# Designing a minibinder for an SseB N-terminal domain protein

The target is the SseB protein N-terminal domain-containing protein from Cyanobacteriota.

Target sequence (possibly a single domain): MEIDQQLEQLIQEAPADRGMPKIMEYAIAPMLKAIAENLQHQDYYILQNAEESWQVTTLRHREDQNVTKRVIYGFPTLEDAGIFAQHNDDPQLMALPVPVTHILFELLAFDQVDSVIFFEESGNYENATDIPREKLQESIREKLKQLKDKMEQPPANLA

Starting binder: STEEAFKALAKLLLQVLRAELESLEDDDSPQARRRKAELRAAMEWLYEQAGITREEDEEAARQ

Modelled complex:
């Protein structure tokens, strides 16, 4: 599914009130598009656990075991996702294709996740793109501030 | 879920609107009073959308 079609679906899923669809169209969708265009795939495979939530992996710092990072992986192929699922010894893990713009947007809801990590090349797990959740949140706040600041007065059509 | 992501977006919006409301705290002009009323109305709407109270939002902002 093309990026613009993915974004149209997100906008259509916005709560039907007047503010959220326009915020999605003018601030969120352009930001998600810019990120997605720098990624190599339109969809990634995400591991889903038995509770139908995305599998979170805890990474530990090699020099300090008390430093951890919690991530969600996006895989370029079902086979790559399957390899990682086998290492978890959980027979209820499932790999599901998810549009990249939906992955980025839903990352906002994962309060205990530090990043989504995308593997871009099948079989190559040393070359990945790391998208920190906090960086995504800050980018969104800046876009929302810019949307307000470009209007010299509160716009009546945003109410 | 996408529903939870929209709730998370609503919380980010609240942060932006709260910052503007606070910047107007000491401005008693008619224009500022009208803007504060608009901001408070929008924030009440977002609290409902996000499923949080004003107290919960203000508590989160202190972290």
């Amino acid at each position: 599914m093309e990026i613009d079609q993915q974004l149209e679906q997100l906008i259509q899923e916005a709560p039907a009130d007047r503010g959220m669809p326009k915020i999605m169209e003018y601030a969120i969708a352009p930001m998600l598009k810019a990120i997605a265009e720098n990624l190599q795939h339109q969809d990634y495979y995400i591991l889903q656990n038995a509770e139908e939530s995305w599998q979170v992996t805890t990474l530990r710092h090699r020099e300090d075991q008390n430093v951890t990072k919690r991530v969600i992986y996006g895989f370029p192929t079902l086979e790559d996702a399957g390899i990682f699922a086998q290492h978890n010894d959980d027979p209820q893990l499932m790999a599901l294709p998810v549009p990249v713009t939906h992955i980025l947007f839903e990352l906002l809801a994962f309060d205990q996740v530090d990043s989504v990590i995308f593997f871009e090349e099948s079989g190559n797990y040393e070359n990945a793109t790391d998208i920190p959740r906090e960086k995504l949140q800050e980018s969104i706040r800046e876009k929302l501030k810019q949307l307000k600041d470009k209007m010299e007065q509160p716009p009546a059509n945003l109410a | 879920s996408t529903e939870e992501a929209f709730k998370a977006l609503a919380k980010l919006l609240l942060q932006v609107l709260r910052a503007e409301l606070e910047s107007l705290e000491d401005d008693d002009s008619p224009q500022a009073r009208r803007r504060k009323a608009e901001l408070r109305a929008a924030m009440e709407w977002l609290y409902e959308q996000a499923g949080i109270t004003r107290e919960e939002d203000e508590e989160a902002a202190r972290q």

All structures and changes in binding described here are predicted by computation, not measured.

## The second helix

Problem: The binder's Gln49, on its second helix, only grazes target Pro15 and Asp17. What does Gln49 to Lys do?

Solution: The variant comes out level with the starting design in the prediction and is not kept. Lysine only brushes Asp17, probably too loosely for the opposite charges to help.

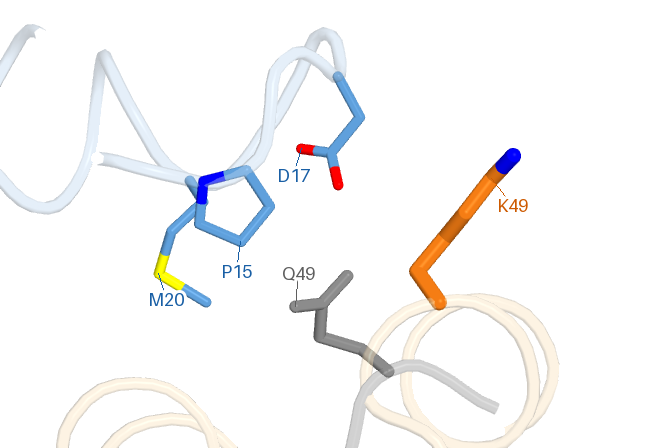
Gln49 to Lys, with the old side chain gray, the new one orange, and target Pro15, Asp17 and Met20 blue. Here and below, any dashes link polar atoms that lie close in one sampled model; the description keeps to bonds found in a majority of the models.

Problem: On the same helix, Tyr47 makes no lasting contact with the target. How does Tyr47 to Trp fare?

Solution: It comes out ahead in the prediction and becomes the running best. Tryptophan has no steady target partner either, and binder Ser1 loses a backbone hydrogen bond to target Glu106, so the contacts do not explain the gain.

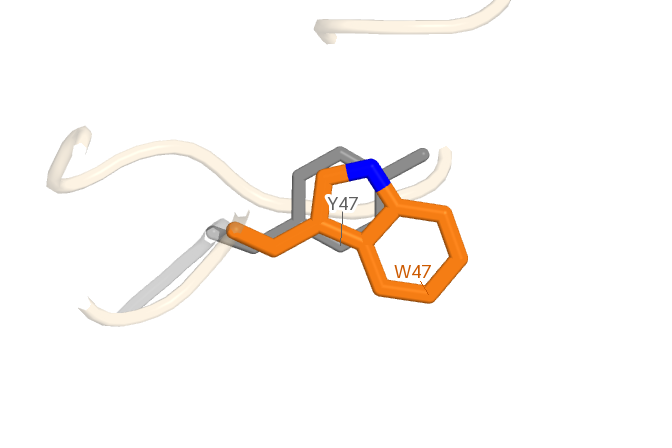
Tyr47 to Trp, with no target residue close enough to draw.

## Along the first helix

Problem: Binder Leu12 rests against target Gln137, Ile140 and Arg141. What happens with Leu12 to Gln?

Solution: The prediction puts it far behind the running best. Glutamine keeps only the Gln137 contact, and binder Gln15 stops packing against Arg141. A polar amide likely suits the nonpolar surface around Ile140 poorly.

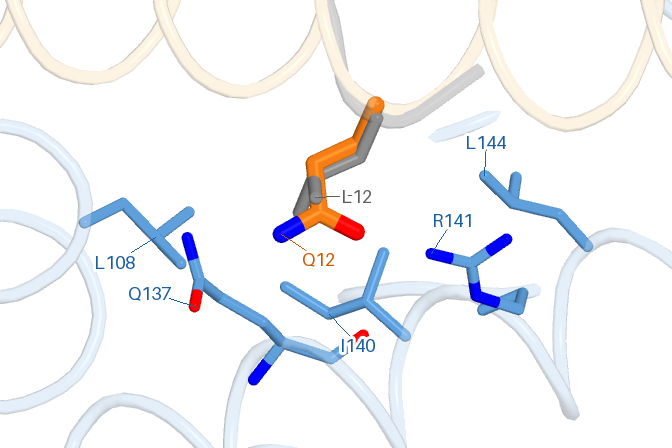
Leu12 to Gln, among target Leu108, Gln137, Ile140, Arg141 and Leu144.

Problem: Binder Glu25 has no regular partner on the target. What follows from reversing its charge with Glu25 to Lys?

Solution: Predicted binding is about the same, and the running best stands. Lysine also stays clear of the target, which probably makes charge here unimportant.

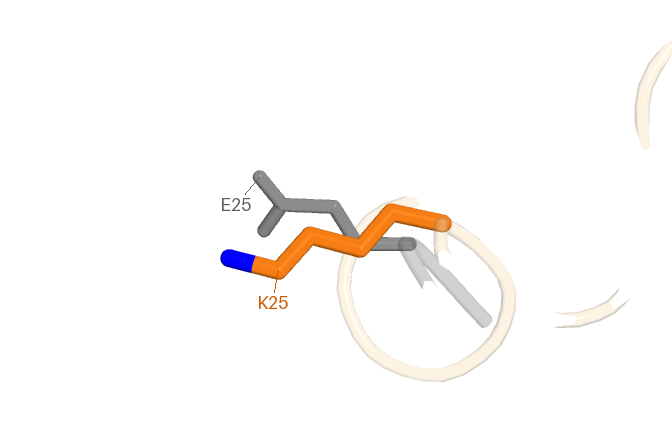
Glu25 to Lys, with no target residue within drawing range.

Problem: Binder Glu20 lies against target Lys148 and forms a salt bridge with it. How does Glu20 to Met compare?

Solution: This variant comes out behind in the prediction. Methionine touches target Lys145 and Lys148, but the salt bridge is gone, as is binder Val16's contact with Lys148. Nonpolar packing apparently cannot replace the charge pair.

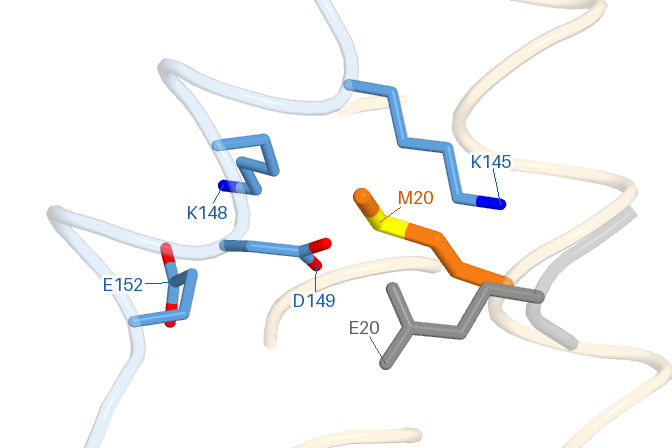
Glu20 to Met, near target Lys145, Lys148, Asp149 and Glu152.

Problem: Binder Ala5 sits against target Phe105 and Glu106. What is the effect of Ala5 to Pro?

Solution: It falls far behind in the prediction. Proline keeps both contacts and, along with binder Ala8, reaches target Ala109. However, binder Thr2 loses a hydrogen bond to target Glu13, a backbone hydrogen bond to Glu106 and its contact with Phe105. Proline's rigid ring and missing amide hydrogen may distort the start of the helix.

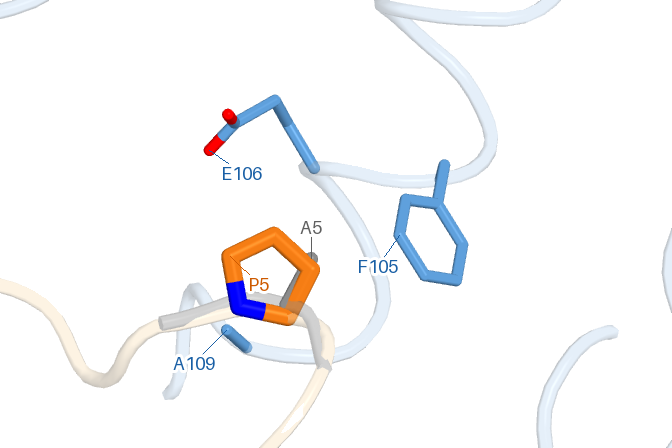
Ala5 to Pro, beside target Phe105, Glu106 and Ala109.

## Around the rim of the interface

Problem: Leu46, on the binder's second helix, does not consistently touch the target. What does Leu46 to Gly bring?

Solution: The variant comes out ahead in the prediction, so Gly46 joins Trp47 in the running best. Glycine makes no steady contact itself, but binder Gln49 now lies against target Met20. Removing the side chain may let the helix settle differently, though the contacts do not establish this.

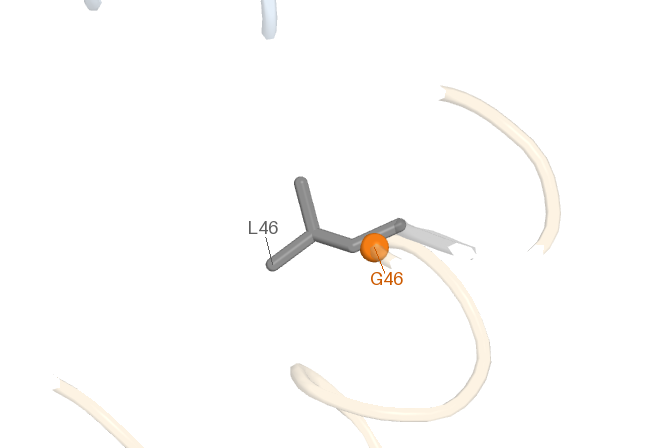
Leu46 to Gly, with no target residue near enough to show.

Problem: On the binder's first helix, Gln15 leans on target Arg141 and hydrogen-bonds to it. What about Gln15 to Asp?

Solution: The prediction is roughly a tie, and Gln15 stays. Aspartate forms a salt bridge with Arg141, seemingly exchanging one interaction for another of similar worth.

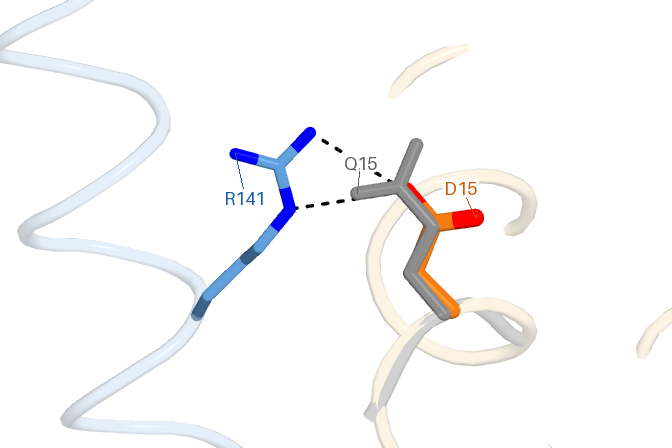
Gln15 to Asp, next to target Arg141.

## The patch around target Phe105

Problem: Binder Phe6, on the first helix, nestles among target Glu13, Ala14, Pro15, Met20, Met24 and Phe105. How does Phe6 to Lys do?

Solution: It lands far behind the running best in the prediction. Lysine hydrogen-bonds to the Glu13 backbone and still touches Ala14, Pro15 and Phe105, but loses both methionines. Placing a charge in this largely hydrophobic pocket probably costs more than the new bond returns.

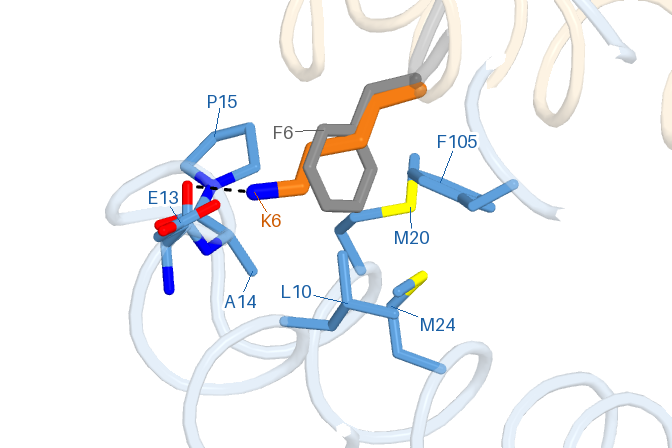
Phe6 to Lys, with target Glu13, Ala14, Pro15, Met20, Met24 and Phe105.

Problem: The methyl group of binder Ala5 sits by target Phe105 and Glu106. What comes of Ala5 to Tyr?

Solution: The variant comes out far behind in the prediction. No reliable binding arrangement emerges, so its contacts are unknown. The ring is plausibly too large for a spot where the helix runs close to the target.

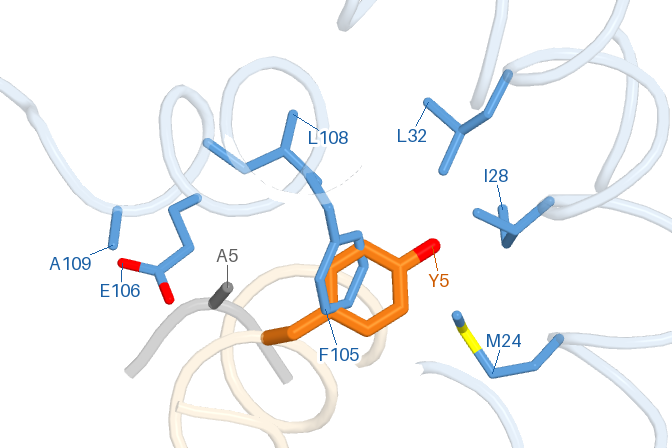
Ala5 to Tyr, overlaid on the earlier design's pose, with target Met24, Ile28, Phe105, Glu106 and Ala109.

## Facing the target's C-terminal region

Problem: Binder Gln15 offers target Arg141 both packing and a hydrogen bond. Where does Gln15 to Met place?

Solution: It draws level in the prediction and is not adopted. Methionine lies along Arg141 without the hydrogen bond, and binder Trp45 picks up target Pro155. Taken with the aspartate result, this suggests a tolerant position.

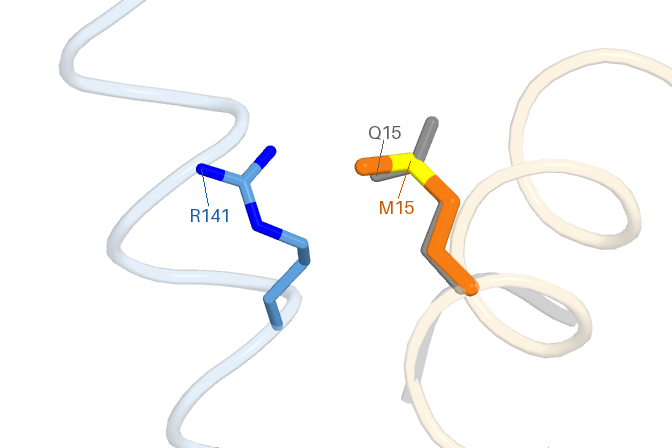
Gln15 to Met, alongside target Arg141.

Problem: Ala41, on the binder's second helix, lacks a stable target contact. What is the result of Ala41 to Tyr?

Solution: The prediction hardly moves, so Ala41 remains. Even the much larger ring finds no lasting hold on the target.

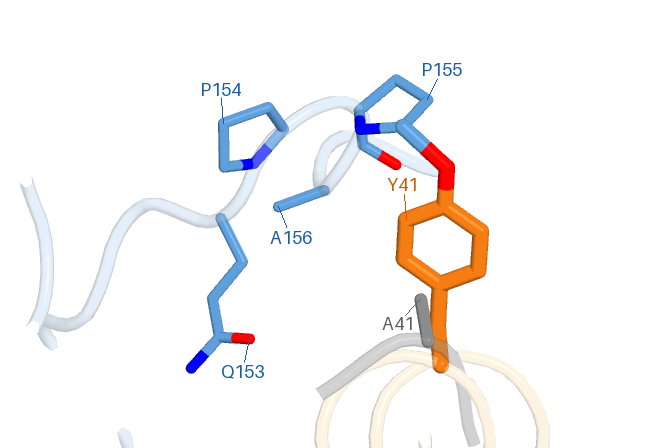
Ala41 to Tyr, near target Gln153, Pro154, Pro155 and Ala156.

Problem: One turn away, binder Glu38 touches target Gln153. How does Glu38 to Gln turn out?

Solution: It is neither ahead nor behind in the prediction and is set aside. Glutamine only skims target Glu152, while binder Gln49 gains a hydrogen bond to target Asp17. These changes may be minor or may cancel.

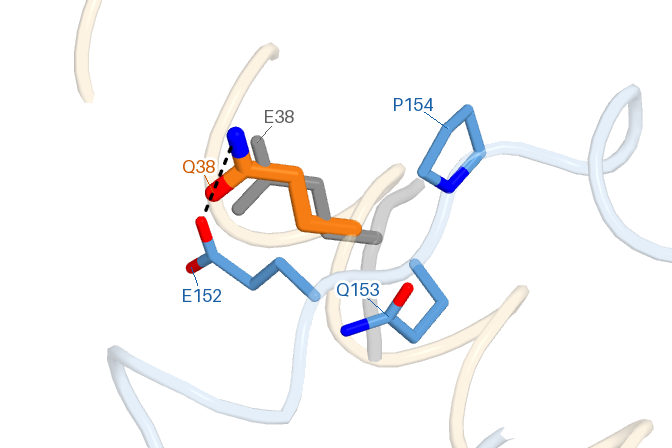
Glu38 to Gln, by target Glu152, Gln153 and Pro154.

## The binding face of the first helix

Problem: Binder Leu12 fits against target Gln137, Ile140 and Arg141. What does Leu12 to Phe do?

Solution: In the prediction it comes out far behind. Phenylalanine keeps Gln137 and Arg141 but, like glutamine, loses Ile140. Hydrophobicity alone seems insufficient, and leucine's branched shape probably reaches where a flat ring cannot.

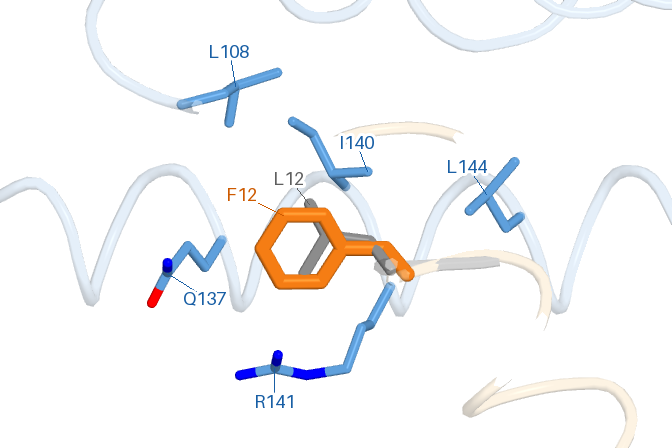
Leu12 to Phe, among target Leu108, Gln137, Ile140, Arg141 and Leu144.

Problem: Binder Ala8 contacts target Leu108. How does the mutation Ala8 to Phe fare?

Solution: It comes out behind the running best in the prediction. The ring adds contacts with target Ala109 and Gln137, but binder Thr2 loses its hydrogen bonds to target Glu106 and its packing against Glu13. Although binder Ser1 gains a backbone bond to Glu106, the extra bulk may shift the start of the helix unfavorably.

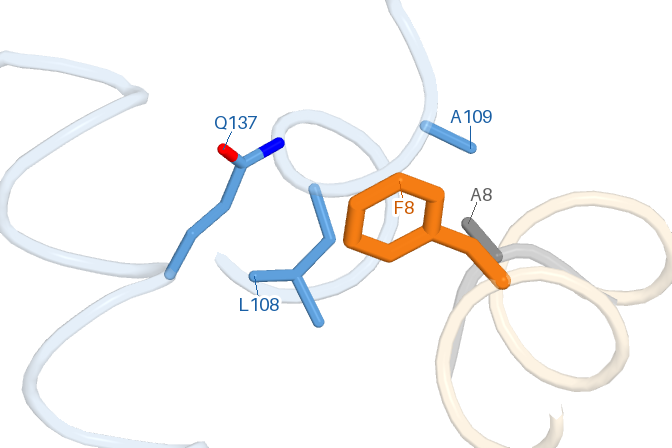
Ala8 to Phe, beside target Leu108, Ala109 and Gln137.

Problem: Binder Glu20 pairs with target Lys148 and sits near the target's negatively charged Asp149. What happens with Glu20 to Asp?

Solution: The two are about even in the prediction, and Glu20 is retained. Aspartate keeps the packing and salt bridge with Lys148 and remains near Asp149. Given the methionine result, charge appears to matter more than length here.

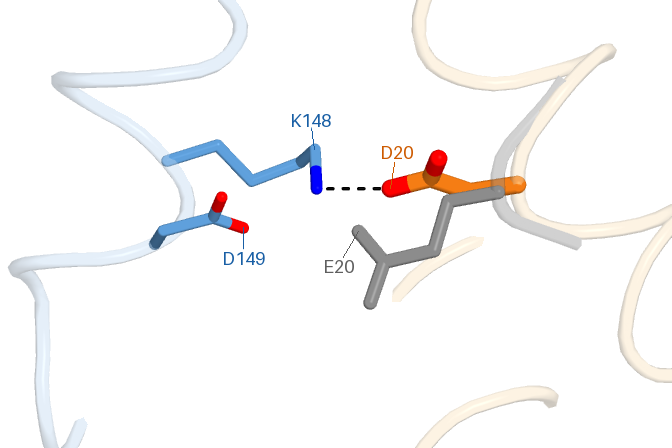
Glu20 to Asp, with target Lys148 and Asp149.

Problem: The ring of binder Phe6 touches target Glu13, Ala14, Pro15, Met20, Met24 and Phe105. What about Phe6 to Tyr?

Solution: It comes out level in the prediction, leaving the running best unchanged. Tyrosine preserves those contacts and hydrogen-bonds to the backbone of target Leu10 and Ala14. The new bonds may only repay the cost of taking its hydroxyl out of water.

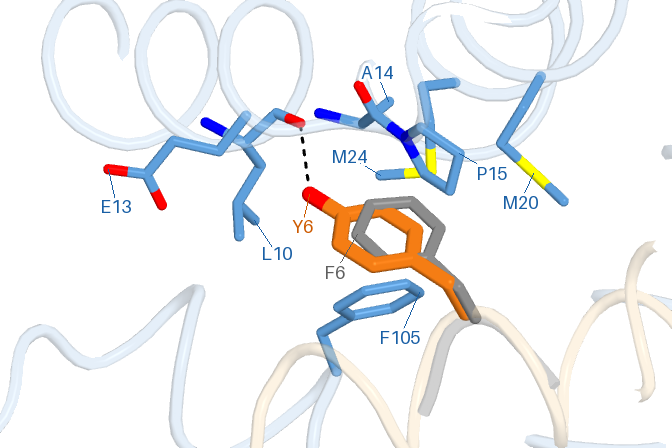
Phe6 to Tyr, with target Leu10, Glu13, Ala14, Pro15, Met20, Met24 and Phe105.

## The interface as a whole

The overall best design carries Leu46 to Gly and Tyr47 to Trp, and comes out far ahead of the start in the prediction.

Final binder: STEEAFKALAKLLLQVLRAELESLEDDDSPQARRRKAELRAAMEWGWEQAGITREEDEEAARQ

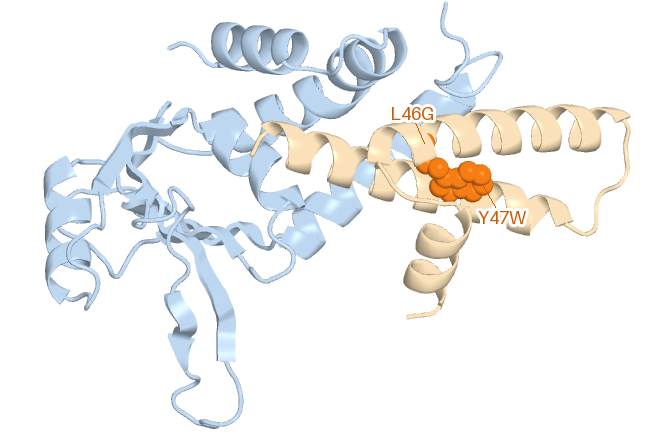
The final complex, with the target pale blue, the binder pale orange, and the mutations Leu46 to Gly and Tyr47 to Trp as orange spheres.

The predictions favor a closely fitted first helix on the binder. Position 6 suits an aromatic ring, Phe or Tyr, against target Met20, Met24 and Phe105. Position 12 does best with leucine reaching target Ile140, positions 5 and 8 with small alanines, and position 20 with an acid facing target Lys148. Binder Thr2, Leu9, Leu13 and Val16 also line the modelled interface, though none is varied.

On the binder's second helix, the predictions favor Gly46 and Trp47, presumably for indirect reasons, since neither steadily touches the target. Their neighbor Trp45 ends up spread across target Asp17, Gly19, Met20, Ile23 and Leu158. Binder positions 15, 25, 38, 41 and 49 accept the mutations tried without predicted benefit.

What the predictions disfavor in the binder is proline at position 5, large rings at 5, 8 or 12, lysine at 6, a polar amide at 12, and loss of the negative charge at 20.